Q: The target is a FAS1-like dehydratase domain-containing protein from a Dehalococcoidia bacterium, possibly just one domain of it. The binder is a nanobody of 112 residues, numbered straight along its chain.
Target sequence: MSEKPIISDEFKDKTGVALELGVYEIEKGMLQKFARAIDDPNPLWETIAPPIFIVTIGGEQFGEKLITPMFQDGLLHGSTELEFFQPVRPGDKITVTGKIASIRERSRMAFVTFEISYTNQKHELVARCQQTMIAYHTEKAKND
Starting nanobody: EVQLVESGGGLVQAGGSLRLSCVASGITLGLRAMAWYRQPPGNERDWVATIANDQTVYADSVKGRFTVSRDNAKNTLYLQMNSLEPEDTATYYCWDFDNDIWGQGTLVTVSS

Co-folded model of the target and the binder:
């Protein structure tokens, strides 16, 4: 009896390969809107982004380009880890890249860790996110 | 040093219940992805259930009969097994994804 892999070999072969998800110019209005949304009216946020702001950019493209093609059955969110290296300011252009950092399969489960990197116009790493997603099949594999 | 220790296995009649425990040391369970697996005699380990960020999912063969939970104050993962069937006979293991660490296992034998 053979089991079909949860994650196709195409994606396993792309482990470590970075994919550009988009380039986003940071505007003061974005920061003001974010500050109001989290109920933090600190005027500092007009000149520097609150660190957590960075997670609001690139998510749709991450979902569309990496998550959706890979996970066609059940999906759970695992851990999320964030590191902040440099402040983000209005006028910065942030390139968001994503890659598959690792894939581990165990029976009918797969654990996929993504690394999302945020790089400014000076090619400096501003932030990094590691997101683990968990794919699974609730039934034993069905052979053709 | 990270260790997982399962306990609570034993002999039980079909239709009975058991509660398995997995005590963790060297890590804090928190919201980590943890799973239960089982290995029937003469067979490979097979997935039973996963808990991550308070979400739980189950293999179809145990859905509705088994429940995963955790008590972070005791740093313990649980598997409540109800309506046990002879096909549930196996050594049960807990598994921590991040460290890729298994416990030693606890044997559950379900007699008819």
């Amino acid at each position: 009896m053979s089991e079909k892999p949860i994650i196709s070999d195409e994606f396993k072969d792309k482990t470590g390969v970075a994919l550009e998800l988009g380039v986003y110019e940071i505007e003061k209005g974005m920061l003001q809107k974010f500050a109001r949304a989290i109920d933090d009216p600190n005027p500092l946020w007009e000149t520097i982004a609150p660190p957590i702001f960075i997670v609001t950019i690139g998510g749709e493209q991450f979902g569309e380009k990496l998550i959706t093609p890979m996970f066609q059955d059940g999906l759970l969110h695992g851990s999320t880890e964030l590191e902040f290296f440099q402040p983000v300011r209005p006028g910065d252009k942030i390139t968001v890249t994503g890659k598959i950092a690792s894939i581990r399969e165990r029976s009918r489960m797969a654990f996929v860790t993504f690394e999302i990197s945020y790089t400014n116009q000076k090619h400096e790493l501003v932030a990094r996110c590691q997101q683990t997603m968990i794919a699974y099949h609730t039934e034993k594999a069905k052979n053709d | 040093e990270v260790q997982l220790v399962e306990s609570g296995g034993g002999l039980v009649q079909a239709g009975g219940s058991l509660r398995l425990s997995c005590v963790a040391s060297g890590i804090t369970l928190g919201l980590r992805a943890m799973a239960w697996y089982r290995q029937p005699p003469g067979n490979e380990r097979d997935w039973v259930a996963t808990i991550a960020n308070d979400q739980t999912v189950y293999a179809d063969s145990v859905k509705g009969r088994f429940t995963v939970s955790r008590d972070n104050a005791k740093n313990t993962l649980y598997l409540q097994m109800n309506s046990l069937e002879p096909e549930d006979t196996a050594t049960y293991y807990c598994w921590d994804f991040d460290n890729d660490i298994w416990g030693q296992g606890t044997l559950v034998t379900v007699s008819s």
Which part of the target does the nanobody face?

A: Mostly a strand surface with two characters. Leu76, Met109, Phe111, Ile134 and Tyr136 of the target form its greasy part, while Arg104, Arg106 and Arg108 bring positive charge. Nearby loops add Ser107 and the stretch from His137 to Lys140. In the starting model, the nanobody's Thr50, Gln55, Val57, Trp95 and Phe97 pack against this surface, Asp46 and Asp100 form salt bridges, and Asn53 and Asp60 hydrogen-bond at the edges. All of this is computed: a model supplies both the structures and the verdicts, no assay does, and whether any design really binds is unknown.

Q: Trial 1 is T50I/D98Q. The nanobody's Thr50 packs on target Leu76 and Met109, and its Asp98 only grazes Arg104. Should I expect this pair to boost binding?

A: Yes, a boost is predicted, and the double variant becomes the best design so far. Ile50 keeps both contacts and adds Ile134 and Tyr136, while Gln98 lies lightly against Glu81 and Arg104. A larger, nonpolar side chain probably suits the greasy patch better than threonine, though the pair doesn't show which substitution matters.

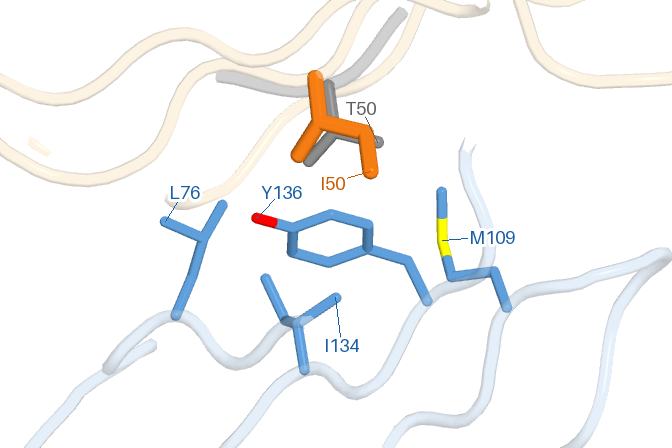
Close-up of T50I, with the old side chain in gray, the new one in orange and target residues Leu76, Met109, Ile134 and Tyr136 in blue. In every panel, a dashed line is a polar contact in that particular model; only those that persist from model to model count as bonds in the text.

Q: Trial 2 is I50D, at the same position. Ile50 now packs on Leu76, Met109, Ile134 and Tyr136. Would the binder bind better or worse after I50D?

A: Much worse, according to the prediction, so the best design so far stays. The model no longer places Asp50 with confidence, so there are no new contacts to read. The likely reason is charge: an acid is costly to bury among nonpolar side chains.

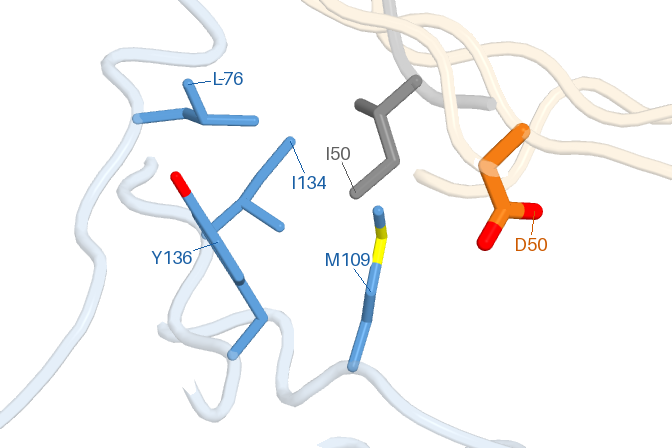
Close-up of I50D beside target residues Leu76, Met109, Ile134 and Tyr136.

Q: Trial 3 is R32N/I50T. Arg32 has no steady contact with the target, and Ile50 has the four just listed. Is it correct to say that this variant outperforms the running best in binding the target?

A: Incorrect; it is predicted to underperform, and the best design so far is kept. Thr50 holds on to Met109 alone, and Asn32 touches nothing steadily. Elsewhere, Phe97 lets go of Ile134, and the Trp47 side chain loses its hydrogen bond to the backbone of Arg108. The smaller, more polar Thr50 probably fills the patch less well, but R32N came along with it.

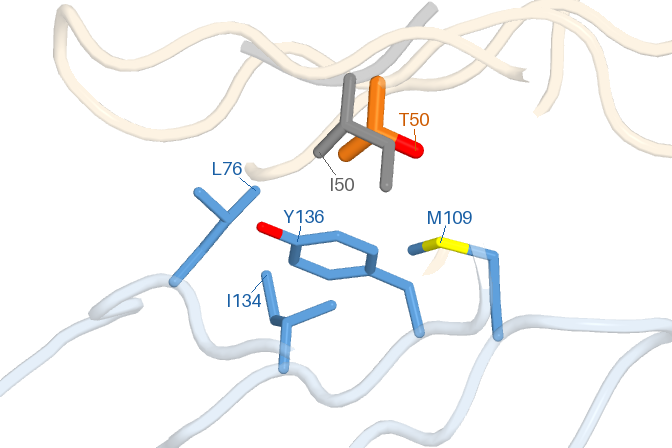
Close-up of I50T beside target residues Leu76, Met109, Ile134 and Tyr136.

Q: Trial 4 is Q55L/N99E. Gln55 packs on Leu76 of the target, and Asn99 has no steady contact. Should I expect a boost?

A: No, expect a decline, on the model's evidence; the best design so far is unchanged. Leu55 still packs on Leu76, and Glu99 still touches nothing steadily. Nearby, Tyr37 loses its packing on Arg106 and Trp95 its packing on Arg104. Neither substituted residue's own contacts explain the drop, and the two are not separated.

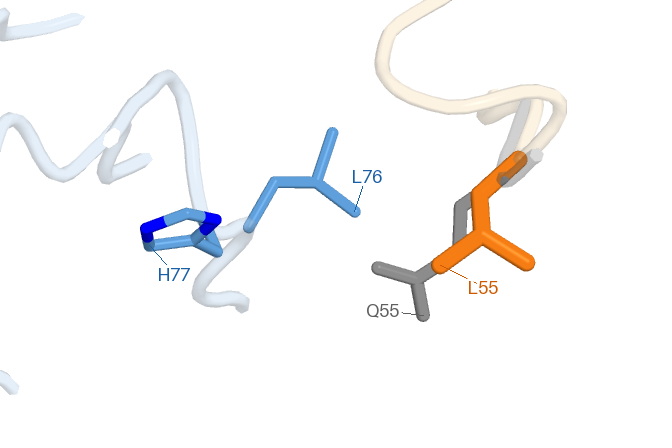
Close-up of Q55L beside target residues Leu76 and His77.

Q: Trial 5 is A59N, a single substitution. Ala59 only brushes Arg108 and Thr138. Would the binder bind better or worse after it?

A: Worse, apparently, by the same kind of prediction, and the best design so far stands. Asn59 merely brushes Arg108. Around it, Asp46 loses its hydrogen bond to Ser107, the Trp47 backbone loses one to Arg108, and Tyr37 no longer packs on Arg106. The bulkier side chain may be disturbing its neighbours while earning nothing itself.

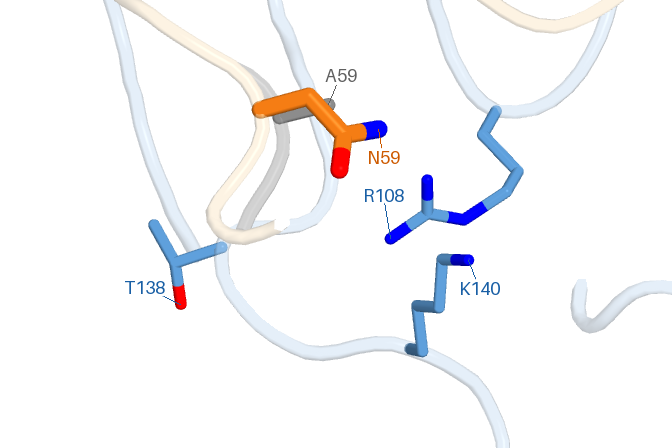
Close-up of A59N beside target residues Arg108, Thr138 and Lys140.

Q: Trial 6 is N53A/W95S. The Asn53 side chain hydrogen-bonds to the backbone of His77, and Trp95 packs on Arg104 and Arg106. Is it correct to say that this variant outperforms the running best?

A: Incorrect; it is predicted to underperform by a wide margin, so nothing is carried forward. Ala53 just grazes His77, and Ser95 has no steady contact. Tyr37 also loses its hold on Arg106, and the Trp47 side chain its bond to the Arg108 backbone. Two anchors shrink at once, which plausibly accounts for the size of the fall but not for each one's share.

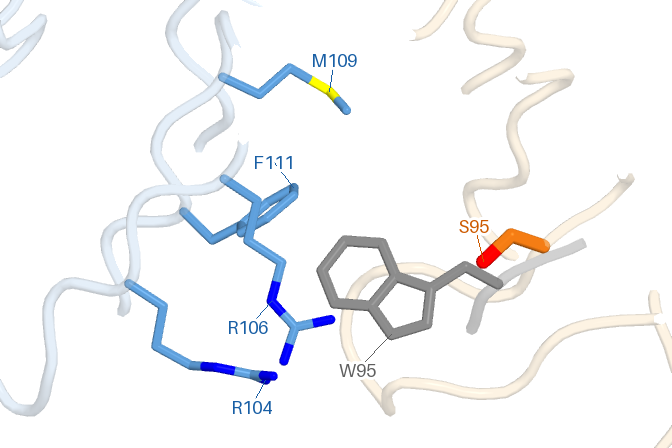
Close-up of W95S beside target residues Arg104, Arg106, Met109 and Phe111.

Q: Trial 7 is Q98D, which restores the starting residue at that position. Gln98 lies lightly against Glu81 and Arg104. Should I expect a boost?

A: No, expect no real change in predicted binding; the best design so far keeps Gln98. Asp98 makes only light contact with Arg104 and Phe111. A few contacts shift elsewhere, including the loss of the Tyr37 side chain's hydrogen bond to the Arg106 backbone, without moving the verdict. Position 98 probably matters little because its side chain is barely engaged, which hints that T50I did most of the work in trial 1.

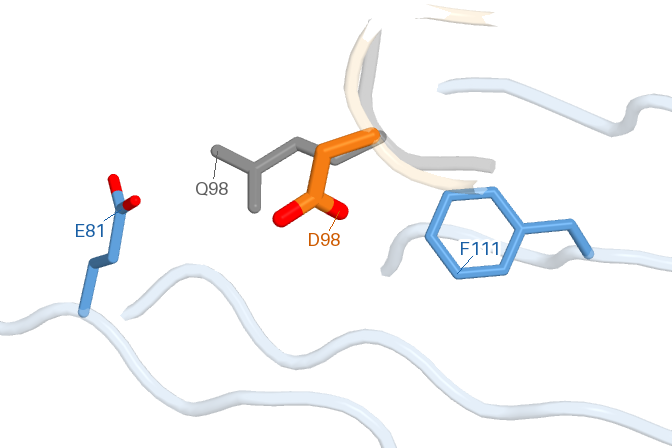
Close-up of Q98D beside target residues Glu81 and Phe111.

Q: Trial 8 is F97M. Phe97 packs on Phe111 and Ile134, and its backbone hydrogen-bonds to Arg104. Would the binder bind better or worse after it?

A: Better, the model predicts, and F97M joins the best design so far. Met97 keeps all of those contacts and adds packing on Met109, while Trp102 now packs on Arg106. Methionine is nonpolar and flexible, so it may fit this greasy spot more snugly than a rigid ring.

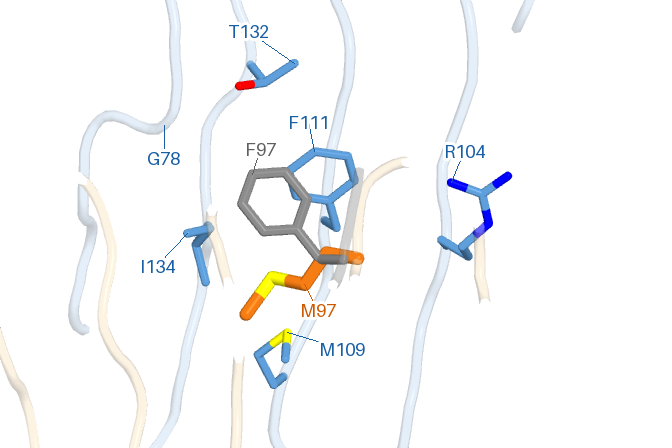
Close-up of F97M beside target residues Gly78, Arg104, Met109, Phe111, Thr132 and Ile134.

Q: Trial 9 is A35V/V57T. Ala35 brushes Met109, and Val57 packs on Leu76 and Tyr136. Is it correct to say that this variant outperforms the running best?

A: Incorrect; the prediction has it underperforming, and the best design so far remains. Val35 now packs properly on Met109, but Thr57 keeps only Tyr136 and gives up Leu76. Tyr37 and Trp102 both lose their packing on Arg106. A more polar residue at 57 may suit its greasy neighbours less, though A35V could share the blame.

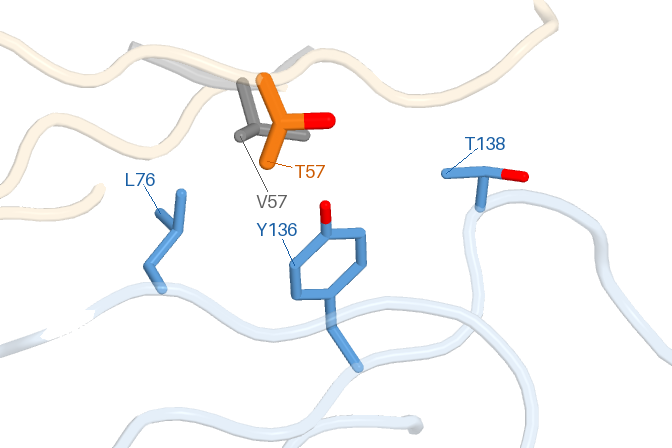
Close-up of V57T beside target residues Leu76, Tyr136 and Thr138.

Q: Trial 10 is M97V/D100E. Met97 packs on Met109, Phe111 and Ile134, with its backbone bonded to Arg104. Asp100 packs on Arg104 and forms salt bridges with Arg104 and Arg106. Should I expect a boost?

A: No, expect a steep decline in predicted binding; the best design so far is retained. Val97 packs on Phe111 alone and loses the backbone hydrogen bond to Arg104. Glu100 keeps both salt bridges but not the packing. Valine is probably too short to cover what methionine covered, although the longer acid at 100 may contribute too.

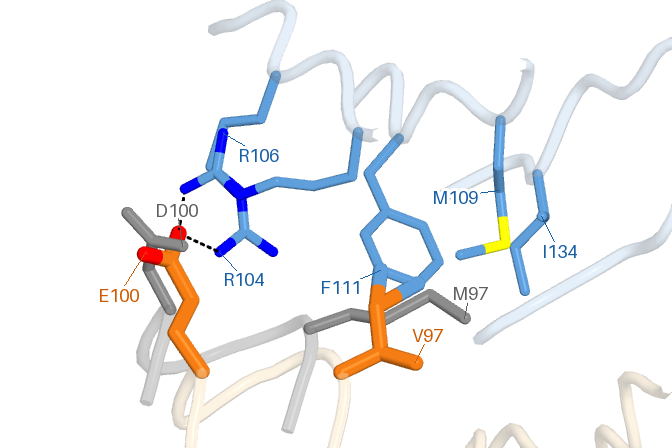
Close-up of M97V and D100E beside target residues Arg104, Arg106, Met109, Phe111 and Ile134.

Q: Trial 11 is Q55K. Gln55 packs on Leu76. Would the binder bind better or worse after it?

A: Neither; predicted binding should be similar, and Gln55 stays in the best design so far. Lys55 also packs on Leu76, and no other contact changes. The long side chain of lysine can probably lie against the leucine much as glutamine does.

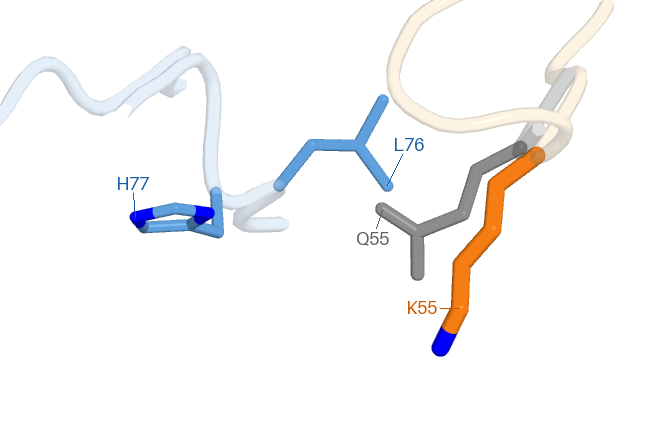
Close-up of Q55K beside target residues Leu76 and His77.

Q: Trial 12 is I50T/D100G. Ile50 packs on Met109, Ile134 and Tyr136, and Asp100 has its packing on Arg104 and its two arginine salt bridges. Is it correct to say that this variant outperforms the running best?

A: Incorrect; it is predicted to underperform, so the best design so far holds. Thr50 packs on Leu76 and Met109, and Gly100 barely reaches Arg104. Asp46 gains a salt bridge with Lys140, which evidently doesn't compensate. Glycine has no charge to offer the arginines, a likely cost, but the weaker residue at 50 arrives with it.

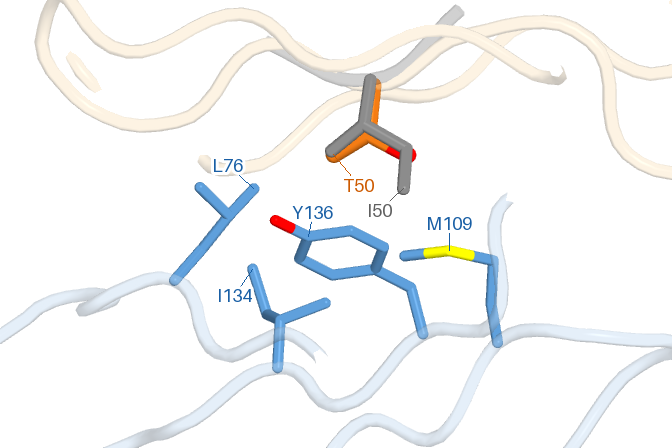
Close-up of I50T beside target residues Leu76, Met109, Ile134 and Tyr136.

Q: Trial 13 is I50Y/D100T, at the same two positions and with the same contacts at stake. Should I expect a boost?

A: No, a sharp decline is predicted, and the best design so far is untouched. The model gives no trustworthy placement for Tyr50 or Thr100, so no new contacts can be described. Tyrosine may be too large for the space at 50, and the loss of the acid at 100 may also count; the pair leaves this open.

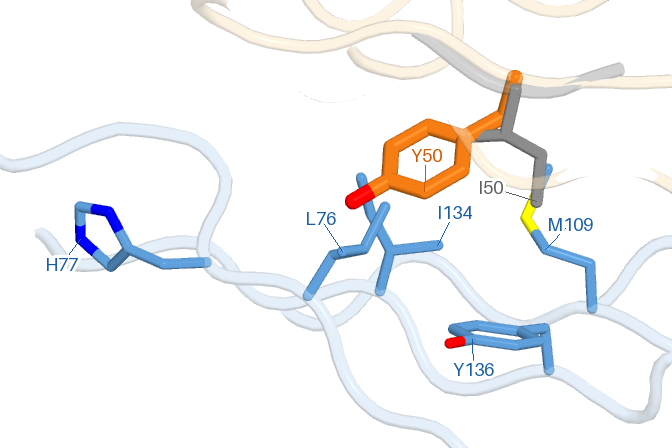
Close-up of I50Y, laid onto the earlier design's pose, beside target residues Leu76, His77, Met109, Ile134 and Tyr136.

Q: Trial 14 is I50L/W95Y. Ile50 packs on Met109, Ile134 and Tyr136, and Trp95 on Arg104, Arg106 and Met109. Would the binder bind better or worse after it?

A: Better, by prediction, and both substitutions enter the best design so far. Leu50 packs on Met109 and Tyr136, and Tyr95 on Arg106 and Met109. That is slightly less contact than before, so the contacts don't explain the gain. What can be said is that each position keeps its character: nonpolar at 50, aromatic at 95.

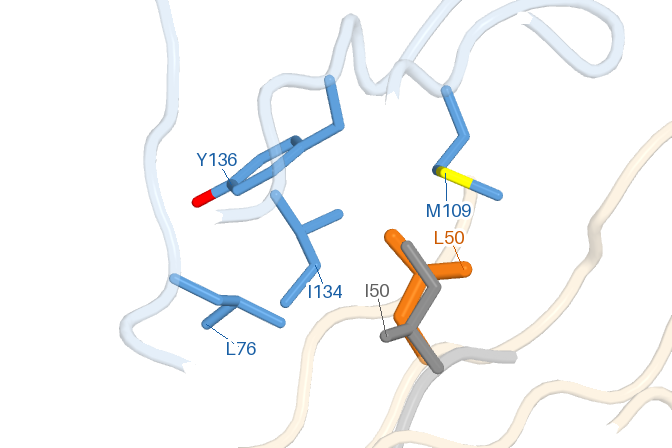
Close-up of I50L beside target residues Leu76, Met109, Ile134 and Tyr136.

Q: Trial 15 is Y95I. Tyr95 packs on Arg106 and Met109. Is it correct to say that this variant outperforms the running best?

A: Incorrect; it is predicted to fall far behind, and Tyr95 stays. The model finds no reliable placement for Ile95. Isoleucine is nonpolar but has no aromatic ring to set against Arg106, which is the likely problem.

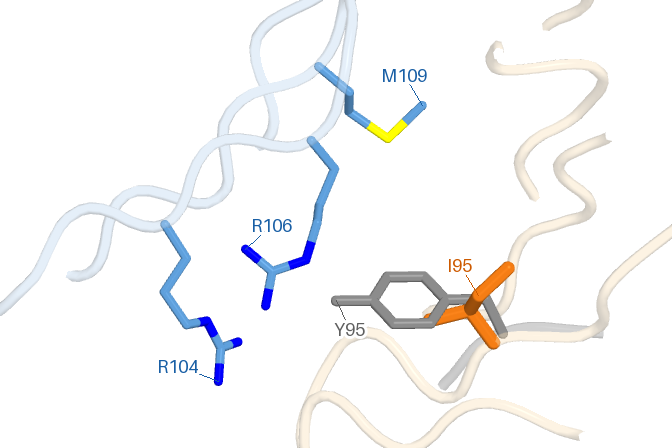
Close-up of Y95I beside target residues Arg104, Arg106 and Met109.

Q: Trial 16 is M97Y/N99K. Met97 packs on Met109, Phe111 and Ile134, with its backbone bonded to Arg104, while Asn99 has no steady contact. Should I expect a boost?

A: No, expect a large drop in predicted binding; the best design so far stays in place. Tyr97 gains a side-chain hydrogen bond to Ser79 and packs on Phe111 and Thr132, but loses Met109 and Ile134. Lys99 touches nothing steadily. Trp47 also loses its packing on Tyr136. The bulkier, more polar tyrosine probably fits the greasy spot poorly, with N99K's part unknown.

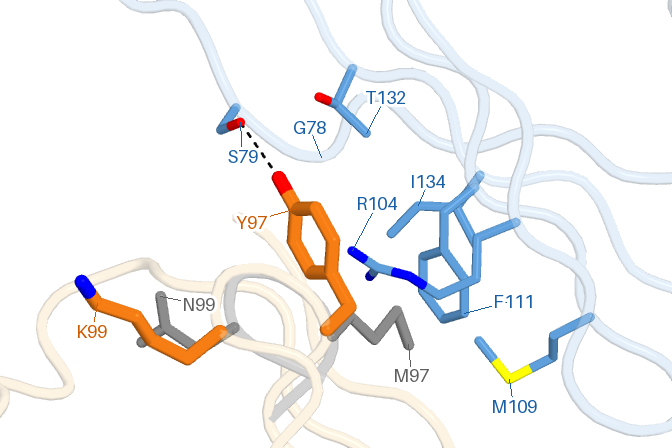
Close-up of M97Y and N99K beside target residues Gly78, Ser79, Arg104, Met109, Phe111, Thr132 and Ile134.

Q: Trial 17 is A33V/L50V. Ala33 brushes Phe111 and Ile134, and Leu50 packs on Met109 and Tyr136. Would the binder bind better or worse after it?

A: Worse, the prediction says, so the best design so far is not replaced. Val33 packs on Phe111 and Ile134, and Val50 on Leu76 and Met109, without Tyr136. Tyr95 gains a hydrogen bond to Arg106 but loses Met109. Valine may be too small at 50, though A33V is not ruled out.

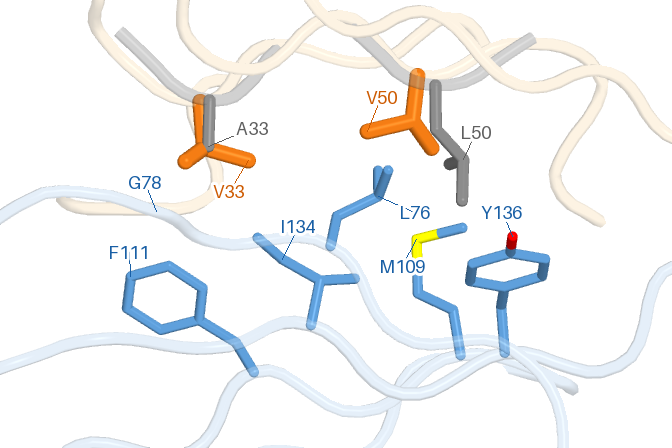
Close-up of L50V and A33V beside target residues Leu76, Gly78, Met109, Phe111, Ile134 and Tyr136.

Q: Which design comes out on top, then?

A: The one from trial 14, which differs from the start by T50L, W95Y, F97M and D98Q. It is predicted to bind far better than the starting nanobody, with a confidently modelled interface.
Final nanobody: EVQLVESGGGLVQAGGSLRLSCVASGITLGLRAMAWYRQPPGNERDWVALIANDQTVYADSVKGRFTVSRDNAKNTLYLQMNSLEPEDTATYYCYDMQNDIWGQGTLVTVSS

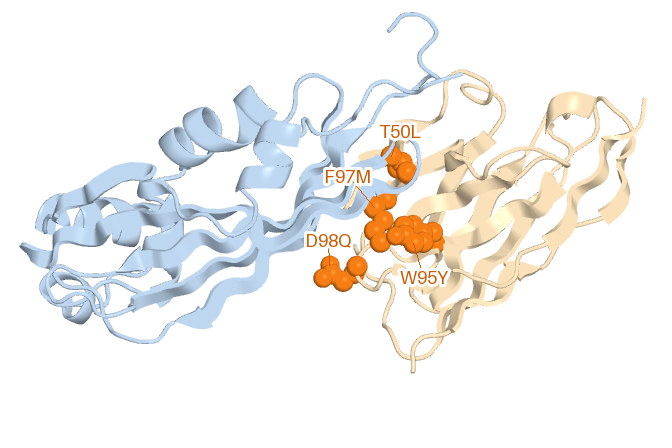
The whole final complex, with the target in pale blue, the nanobody in pale orange and the side chains that differ from the start as orange spheres.

Q: What does this target want from a binder?

A: The predictions favor matching the surface's two characters. Against the greasy patch, position 50 wants a mid-sized nonpolar side chain: isoleucine and leucine do well, and aspartate alone is ruinous. Threonine, valine and tyrosine also sit in losing variants there, always with a partner. Position 97 favors methionine over phenylalanine; valine and tyrosine both appear in steep losses, again paired.

Near the arginines, position 95 favors an aromatic residue, tryptophan or tyrosine. Isoleucine alone fails badly there, and serine fails alongside N53A. Keeping Asp100 looks wise, since every variant that replaces it falls, but none tests it alone.

At the edges, Ala59 is best left small. Position 55 tolerates glutamine or lysine, and position 98 aspartate or glutamine. Asn53 and Val57 make sensible contacts and are worth keeping, though their own contributions are never isolated. Tyr37, Asp46, Trp47 and Asp60 hold the final model's rim and are never varied, so their importance is only inferred. Above all, avoid burying charge in the greasy patch or stripping the aromatic ring from position 95.